The target is an AlpA family transcriptional regulator from Pseudomonadota.

Target sequence: MHPNSNPQSRDHLIDIKTVCATLCRSRASLYRDIQRGEFPKPIKLGNSSRWRMSDLNKIIDPDFPKAA

Starting antibody Fv, with each chain numbered sequentially: VH: EVQLVESGAEVKKPGSSVKVSCKASGDSFSRKIYSWVRQAPGQGLEWMGGILPILGSTNYAQKFQGRVTITADESTSTAYMELSSLRSEDTAVYYCARVATRRIGPLLYESVIAVWGQGTTVTVSS VL: QSALTQPASVSGSLGQSVTISCTGSSSDVGYSNFVSWYQQHPGKAPNLMIYDTKRISGVSNRFSGSKSGNTASLTISGLQAEDEADYYCSSGSSLLVQVFGGGTKLTVL

This is the structural model for those sequences.
């Protein structure tokens, strides 16, 4: 959990526009990755696709240099 | 421990292209972010662009949009930067860099350059 | 608009302290206050010294970072000849963007 977030904000549902902007991807490229199994499938809400914020954790290896 | 080893120095004619490689040691190449930063003689550091290899996501500084292409080869843990239509002003040292990131909120990230390559000198002259 | 402004040069005598500033525009208020500092000796690649106000493991405790408002500062105490170098601040508030200040040449007198 992000320390300054309440539990509800930790795993927001994110639309495709925001996912594409965050990852610097086009919609077409992202859907190709989904079809190839290289990006998590969305949660379908009717015609809308959503992803949990936690799904982005599976793509990027978070690391920071050690502080003294 | 991550190290970034860049390809050797290049001398190029105006109008040509150069492609610099950056081989990463260590693990998790595909899930880390790599950037290219250049430095002309006597000048400051200038960010050119970056890549997230697992998705092929790229972003480029506006100044280089249309001339720079950054790619990655996951099988060899190597990032590449290609700069086309070279001019004398492109004479510089080109650094590859591994960017460390962390999440601080739903769409908020902080990033730092954790590791720098040794730099590749590209000289553009007639 | 996200420009980072550094003085072009600073100087100090051996054993003294110097501070190098890095100021963002008002459009950077908020998470743009995450600033990292890099030291670069002539002919060498830059090295990360500080992110935010935290010193990297292995960096001398003579180096410290602070911030107030839109300004981050790198302070070097007990100046030594080896501290003579160029110093860059950088802001990284997204995954695939970095912004650098113009750099500050530190001269040790």
């Amino acid at each position: 959990m992000h320390p300054n977030s309440n539990p509800q904000s930790r795993d927001h549902l994110i639309d495709i526009k925001t996912v594409c902007a965050t990852l610097c991807r086009s919609r077409a490229s992202l859907y190709r990755d989904i079809q190839r199994g290289e990006f998590p499938k969305p949660i379908k809400l009717g015609n809308s696709s959503r992803w949990r914020m936690s799904d982005l954790n599976k793509i990027i290896d978070p690391d920071f240099p050690k502080a003294a | 421990e991550v190290q970034l080893v860049e390809s050797g120095a290049e001398v190029k004619k105006p109008g040509s292209s150069v492609k610099v490689s950056c081989k990463a040691s260590g693990d998790s190449f595909s899930r880390k972010i790599y950037s290219w930063v250049r430095q002309a003689p006597g000048q400051g550091l200038e960010w050119m662009g970056g890549i997230l290899p697992i998705l092929g996501s790229t972003n480029y500084a506006q100044k280089f949009q249309g001339r720079v292409t950054i790619t990655a080869d996951e099988s060899t843990s190597t990032a590449y930067m290609e700069l086309s239509s070279l001019r004398s002003e492109d004479t510089a040292v080109y650094y590859c860099a591994r960017v460390a990131t962390r999440r601080i909120g739903p769409l908020l990230y902080e990033s730092v350059i954790a590791v720098w390559g040794q730099g590749t000198t590209v000289t553009v002259s007639s | 608009q996200s420009a980072l402004t550094q003085p072009a040069s600073v100087s100090g005598s051996l054993g003294q302290s110097v501070t190098i500033s890095c100021t963002g525009s008002s459009s950077d208020v908020g998470y743009s206050n995450f600033v990292s500092w890099y030291q670069q000796h002539p002919g060498k690649a830059p090295n990360l010294m500080i992110y935010d106000t935290k010193r990297i493991s292995g960096v001398s405790n003579r180096f410290s970072g602070s911030k107030s408002g839109n300004t981050a500062s790198l302070t070097i105490s007990g100046l030594q000849a080896e501290d003579e170098a160029d110093y860059y601040c950088s802001s990284g508030s997204s995954l695939l963007v970095q912004v650098f200040g113009g750099g500050t040449k530190l001269t040790v007198l």

All structures and outcomes here are computed predictions rather than measurements, so real binding may differ.

## Trial 1: light-chain Arg55

With tyrosine in place of light-chain Arg55, predicted affinity is essentially unchanged. Either residue at this CDR-L2 position lies against target Ala68 and forms a backbone-to-backbone hydrogen bond with it. That bond needs no particular side chain, which may explain the tolerance. The starting design remains the current lead.

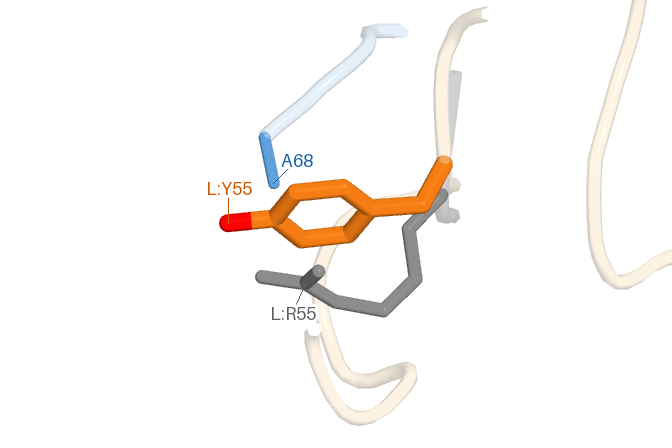
Tyrosine in place of light-chain Arg55 beside target Ala68, with the old side chain gray, the new one orange and the target blue. Here and below, any dashes link polar atoms that lie close in one sampled model; the discussion ignores those that don't recur across predictions.

## Trial 2: heavy-chain Ile54 and light-chain Arg55

Phenylalanine in place of heavy-chain Ile54, together with tryptophan in place of light-chain Arg55, scores below the current lead. Beforehand, Ile54 in CDR-H2 only grazes target Ile59, while Arg55 meets target Ala68. The variant cannot be placed reliably, so contacts cannot show which larger side chain is responsible. Neither is kept.

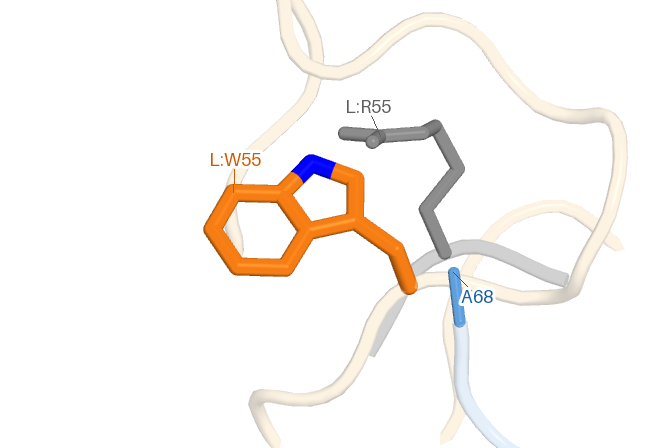
Tryptophan in place of light-chain Arg55, with target Ala68.

## Trial 3: heavy-chain Leu107 and Tyr109

Phenylalanine in place of heavy-chain Leu107 and leucine in place of heavy-chain Tyr109 leave predicted affinity about level. Within CDR-H3, residue 107 switches from target Thr18 to Ile14, and residue 109 trades a faint touch on target Thr22 for packing against Met53. Heavy-chain Arg31 also loses its hydrogen bond to the target's Lys58 backbone. The gains and losses may cancel, and the pair is dropped.

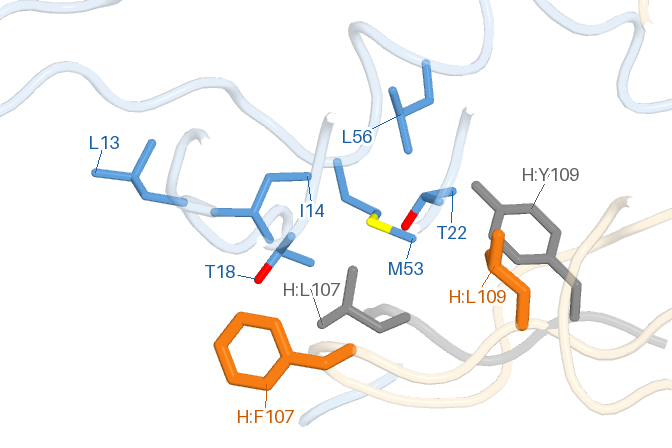
Phenylalanine in place of heavy-chain Leu107 and leucine in place of Tyr109, with target Ile14, Thr18, Thr22 and Met53.

## Trial 4: heavy-chain Leu52 and light-chain Tyr51

This trial puts isoleucine in place of heavy-chain Leu52 and phenylalanine in place of light-chain Tyr51, and roughly ties with the current lead. Both isomers at 52 contact target Ile60, now joined by heavy-chain Ile33. Without its hydroxyl, framework residue 51 loses the hydrogen bond to the target's Pro65 backbone, but its ring stays on target Phe64 and reaches Ala67. That bond looks dispensable in this setting. Neither mutation carries forward.

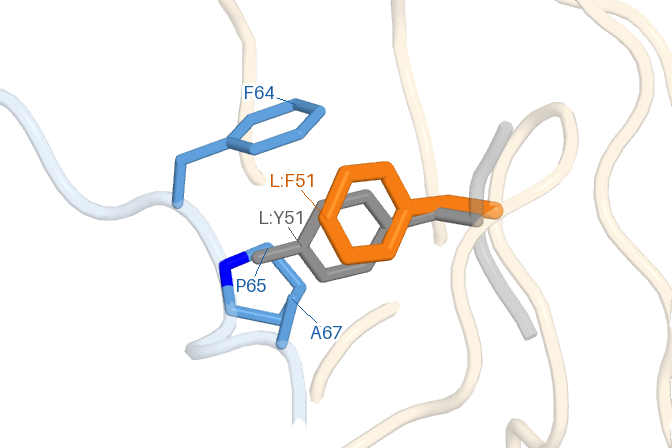
Phenylalanine in place of light-chain Tyr51, with target Phe64, Pro65 and Ala67.

## Trial 5: light-chain Leu96

Phenylalanine in place of light-chain Leu96 is predicted to strengthen binding. The leucine in CDR-L3 contacts only target Cys24, whereas the ring covers Leu23 as well. Meanwhile, heavy-chain Leu55 exchanges target Leu23 for Asp33. A broader nonpolar side chain probably buries the hydrophobic leucine and cysteine more fully. This variant becomes the current lead.

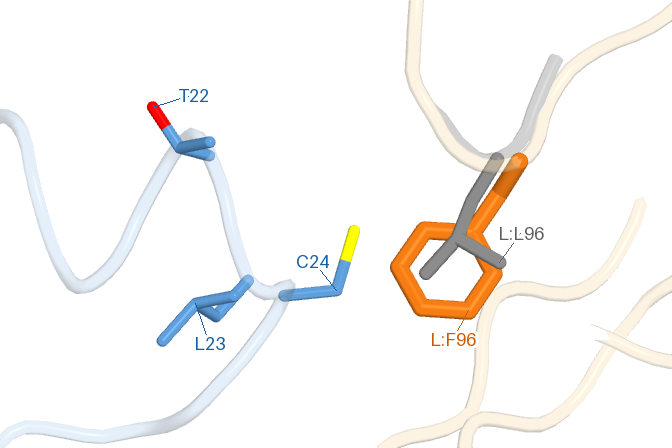
Phenylalanine in place of light-chain Leu96, with target Thr22, Leu23 and Cys24.

## Trial 6: heavy-chain Leu108 and light-chain Ile56

Threonine in place of heavy-chain Leu108, plus valine in place of light-chain Ile56, makes little difference to predicted affinity. Neither residue at 108 has a consistent target partner. The shorter valine gives up target Pro65 and merely brushes Lys66 and Ala68, while heavy-chain Leu107 leaves target Thr18. Light-chain Tyr51 gains packing and a hydrogen bond at target Pro65, perhaps compensating. The current lead stands.

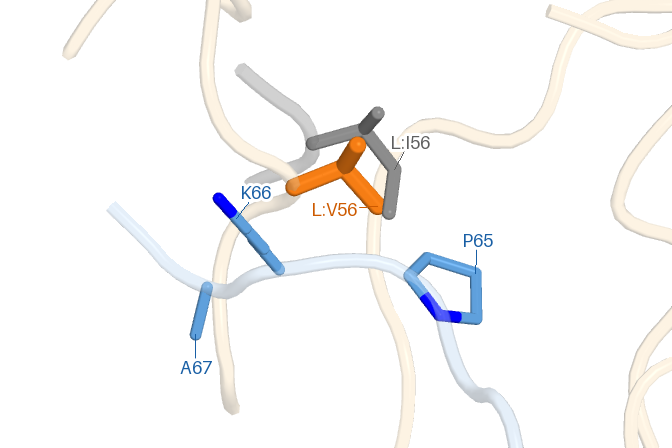
Valine in place of light-chain Ile56, with target Pro65, Lys66 and Ala67.

## Trial 7: heavy-chain Leu108 and light-chain Phe34

Combining threonine in place of heavy-chain Leu108 with leucine in place of light-chain Phe34 gives no clear change in predicted affinity. Residue 108 stays unengaged. In CDR-L1, leucine reaches target Phe64, which Phe34 does not hold steadily in the current lead, but heavy-chain Glu110 loses that same partner. Heavy-chain Ala114 and light-chain Tyr51 pick up target Pro65 without evident benefit. The pair is set aside.

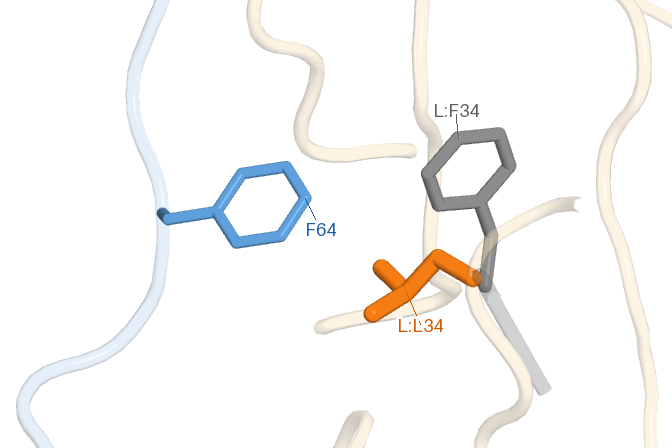
Leucine in place of light-chain Phe34, with target Phe64.

## Trial 8: light-chain Lys54

Asparagine in place of light-chain Lys54 scores about level with the current lead. The long lysine in CDR-L2 rests against target Ala67, which asparagine hardly reaches. Elsewhere, heavy-chain Leu107 gains target Ile14, and light-chain Tyr51 hydrogen-bonds to the target's Pro65 backbone. The lysine contact seems minor or easily offset, and the mutation is not adopted.

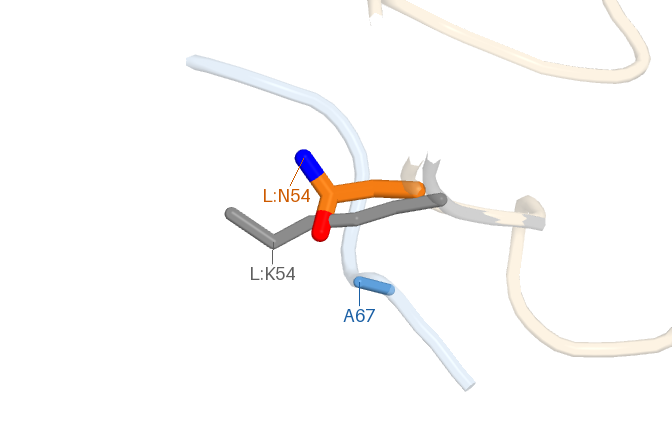
Asparagine in place of light-chain Lys54, with target Ala67.

## Trial 9: heavy-chain Arg103 and Pro106

With glutamate in place of heavy-chain Arg103 and serine in place of heavy-chain Pro106, predicted affinity increases. Residue 103 stays against target Met53 despite the charge reversal, and serine retains only a trace of proline's contact with target His12. Light-chain Phe34 replaces heavy-chain Glu110 on target Phe64, and heavy-chain Leu52 loses its packing against target Ile60.

These contacts do not readily explain the gain. Altered charge or a more flexible CDR-H3 could contribute, but neither mutation is tested alone. Both enter the current lead.

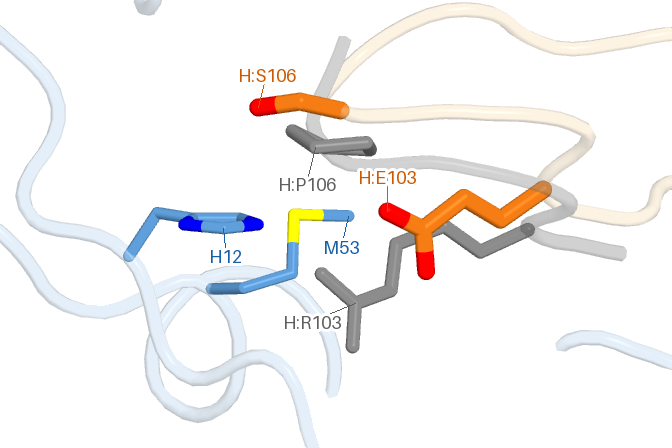
Glutamate in place of heavy-chain Arg103 and serine in place of Pro106, with target His12 and Met53.

## Trial 10: light-chain Lys54 again

On the updated lead, asparagine in place of light-chain Lys54 again leaves predicted affinity much as it was. Here even lysine only skims target Ala67, as does asparagine, so there appears to be little to lose. Light-chain Tyr51 gains packing on target Pro65, while light-chain Arg55 loses it on target Ala68. Lysine stays.

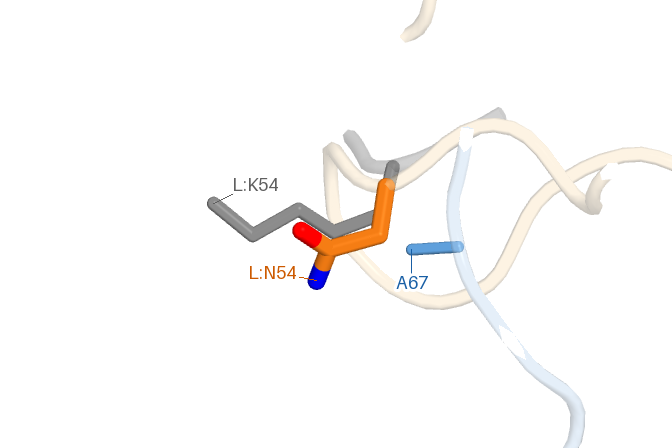
Asparagine in place of light-chain Lys54, shown beside target Ala67.

## Trial 11: heavy-chain Arg31

Tryptophan in place of heavy-chain Arg31 is predicted to weaken binding greatly. This CDR-H1 arginine hydrogen-bonds to the backbone of target Asn57 and Lys58, lies along Ile59, Ile60 and Asp61, and pairs its own backbone with that of Asp61. The variant has no dependable modelled position. A rigid indole presumably cannot reproduce the reach and multiple hydrogen-bond donors that arginine offers the end of this target helix. Arg31 is retained.

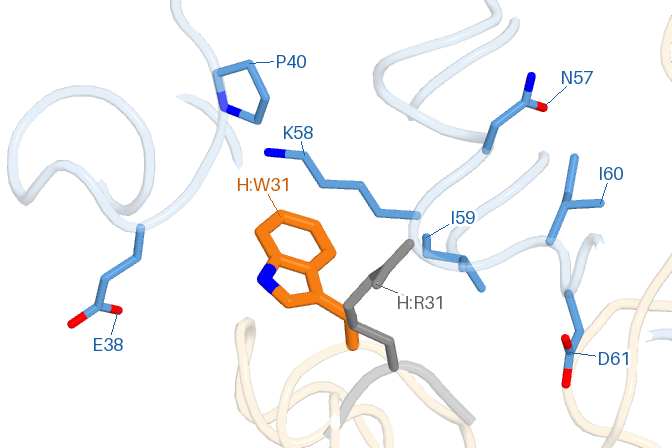
Tryptophan in place of heavy-chain Arg31, with target residues including Asn57 through Asp61.

## Trial 12: heavy-chain Leu108 and light-chain Phe34 again

Threonine in place of heavy-chain Leu108 and leucine in place of light-chain Phe34 return, and the pair scores on a par with the current lead. Residue 108 still lacks a stable partner, and either side chain at 34 meets target Phe64, suggesting that aromaticity is unnecessary there. Heavy-chain Ala114 and light-chain Tyr51 gain target Pro65, while light-chain Arg55 loses packing on target Ala68. The current lead is unchanged.

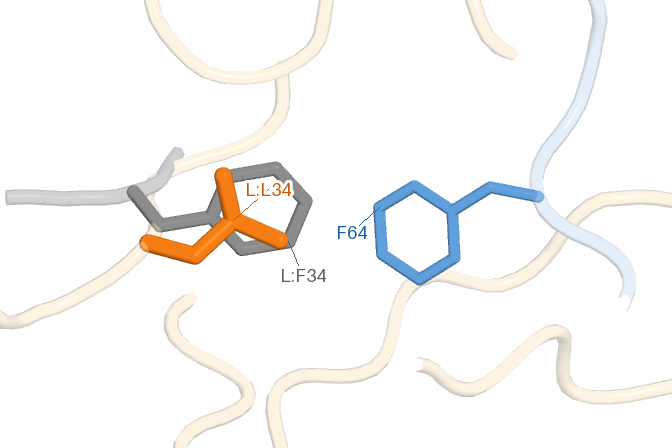
Leucine in place of light-chain Phe34, shown beside target Phe64.

## Trial 13: heavy-chain Arg31 again

With glycine in place of heavy-chain Arg31, predicted affinity decreases sharply. The backbone hydrogen bond with target Asp61 survives, but the packing and the bonds to target Asn57 and Lys58 disappear. Heavy-chain Leu55 and light-chain Phe34 also lose target Asp33 and Phe64, respectively, although heavy-chain Tyr109 gains target Ile60. Since both a bulky replacement and a minimal one fare badly, arginine's particular chemistry probably matters. It stays in the current lead.

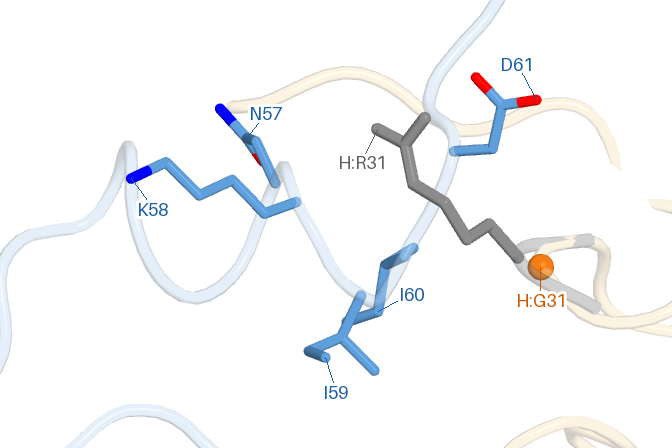
Glycine in place of heavy-chain Arg31, with target Asn57 through Asp61.

## Trial 14: heavy-chain Leu107 and light-chain Phe34

Lysine in place of heavy-chain Leu107, paired with leucine in place of light-chain Phe34, scores above the current lead. Leu107 contacts target Ile14 and Thr18, whereas lysine has no lasting partner. Its neighbours engage instead: heavy-chain Leu108 settles against target Thr22 and Met53, and heavy-chain Tyr109 hydrogen-bonds to target Asn57. Light-chain Leu34 keeps the contact with target Phe64, while light-chain Arg55 loses packing on target Ala68.

Lysine may favor solvent and so reorient the loop. However, the earlier Leu34 variants also replace Leu108, so they cannot establish which mutation deserves the credit. Both carry forward.

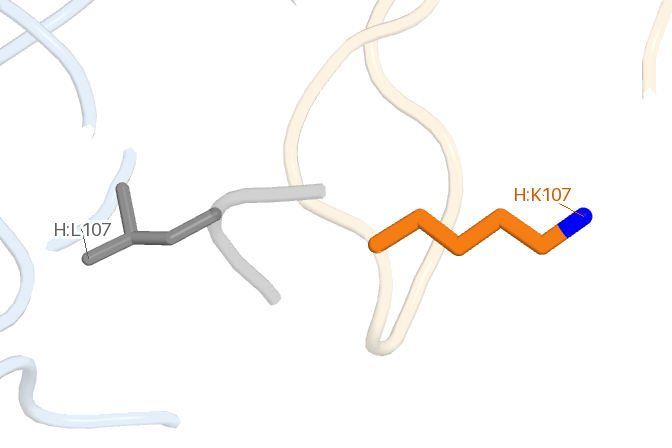
Lysine in place of heavy-chain Leu107, with the earlier binder overlaid on the new pose and no target residue near enough to draw.

## Trial 15: heavy-chain Leu52 and light-chain Phe96

Putting valine in place of both heavy-chain Leu52 and light-chain Phe96 decreases predicted affinity steeply. In the current lead, Leu52 lightly touches target Leu23, Ile59 and Ile60, while Phe96 covers target Leu23 and Cys24. No trustworthy arrangement emerges for the variant. A cost for losing the ring would fit trial 5, but shortening residue 52 may also matter. Both mutations are discarded.

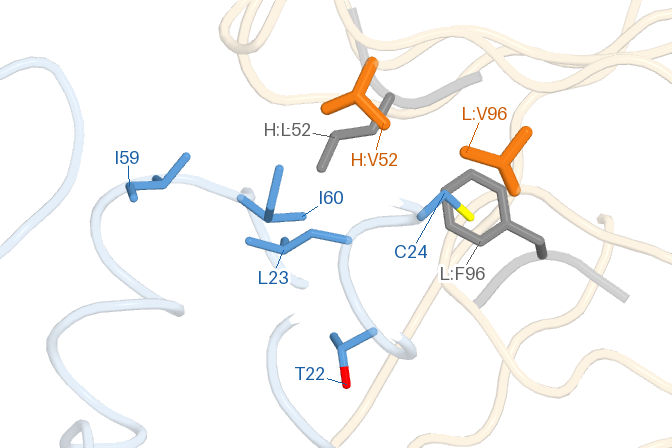
Valine in place of light-chain Phe96 and heavy-chain Leu52, with target Leu23, Cys24, Ile59 and Ile60.

## Trial 16: heavy-chain Leu55 and Ser57

A variant with serine in place of heavy-chain Leu55 and phenylalanine in place of heavy-chain Ser57 scores far below the current lead. In CDR-H2, Leu55 contacts target Arg25, Asp33 and Ile59, with a backbone hydrogen bond to Arg25, while Ser57 bonds to the target's Leu23 backbone. The new complex is too uncertain to interpret. Lost nonpolar surface at 55, or added bulk and a missing hydroxyl at 57, could be responsible. Neither is kept.

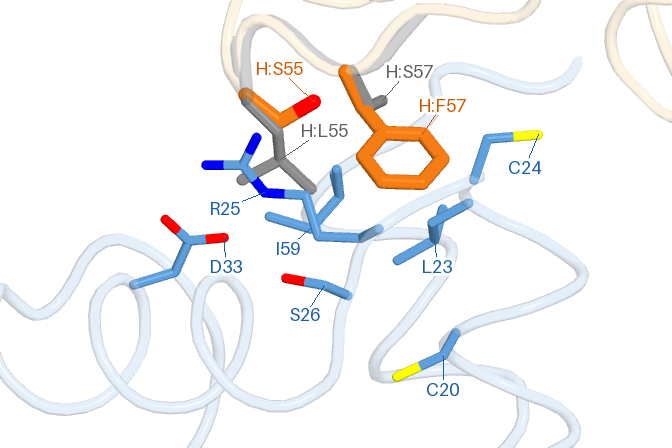
Serine in place of heavy-chain Leu55 and phenylalanine in place of Ser57, overlaid on the earlier pose with target Leu23, Arg25, Asp33 and Ile59.

## Trial 17: heavy-chain Glu103 and Tyr109

With serine in place of heavy-chain Glu103 and phenylalanine in place of heavy-chain Tyr109, predicted affinity holds about steady. Both positions lose their hydrogen bonds to target Asn57. Yet residue 103 still meets target Met53, and the ring at 109 still covers target Thr22, Met53, Leu56 and Ile60. Heavy-chain Arg31 gains a salt bridge to target Asp61 and cedes target Ile60 to heavy-chain Leu52. Packing may matter more than the lost bonds, or the new contacts may compensate. The current lead stays.

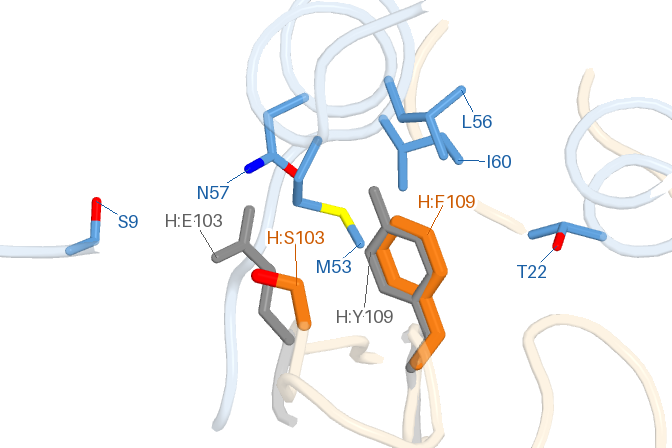
Serine in place of heavy-chain Glu103 and phenylalanine in place of Tyr109, with target Thr22, Met53, Leu56, Asn57 and Ile60.

## The resulting design and what the predictions favor

The best design comes from trial 14 and scores far above the start, with moderate confidence in its modelled interface. It carries heavy-chain Glu103, Ser106 and Lys107, plus light-chain Leu34 and Phe96.

Final sequence: VH: EVQLVESGAEVKKPGSSVKVSCKASGDSFSRKIYSWVRQAPGQGLEWMGGILPILGSTNYAQKFQGRVTITADESTSTAYMELSSLRSEDTAVYYCARVATREIGSKLYESVIAVWGQGTTVTVSS VL: QSALTQPASVSGSLGQSVTISCTGSSSDVGYSNLVSWYQQHPGKAPNLMIYDTKRISGVSNRFSGSKSGNTASLTISGLQAEDEADYYCSSGSSLFVQVFGGGTKLTVL

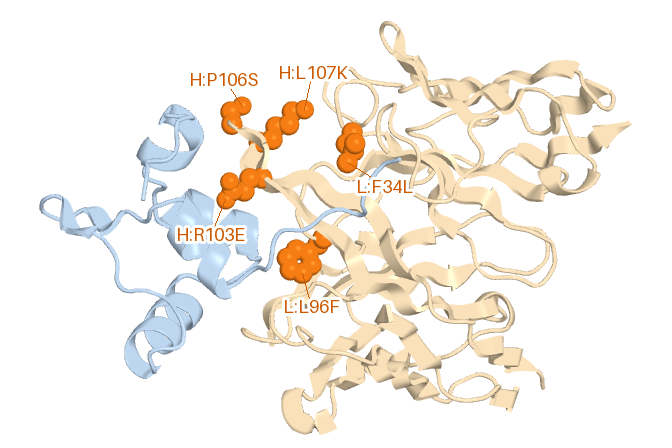
The final complex, with the target pale blue, the binder pale orange and side chains that differ from the start as orange spheres.

The predictions most clearly favor arginine at heavy-chain 31, bonding to the backbone of target Asn57 and Lys58, and a broad hydrophobic side chain such as phenylalanine at light-chain 96, over target Leu23 and Cys24. On evidence from paired mutations only, they also favor aliphatic residues at heavy-chain 52, 54 and 55, and a small hydrogen-bonding one at heavy-chain 57.

In CDR-H3, the favored arrangement has lysine at 107 off the target, with leucine at 108 and an aromatic ring at 109 against target Thr22 and Met53. Along the target's tail, heavy-chain Lys32 supplies positive charge for target Asp61 and Asp63, though it is never varied. Light-chain 34 and 51 offer nonpolar surface to target Phe64, and both tolerate conservative changes.

The changes to avoid are replacing heavy-chain Arg31, shrinking heavy-chain 52 and light-chain 96 together, reversing the size and polarity pattern at heavy-chain 55 and 57, and combining large aromatics at heavy-chain 54 and light-chain 55. None of the variants altering light-chain 54 to 56 brings a predicted gain.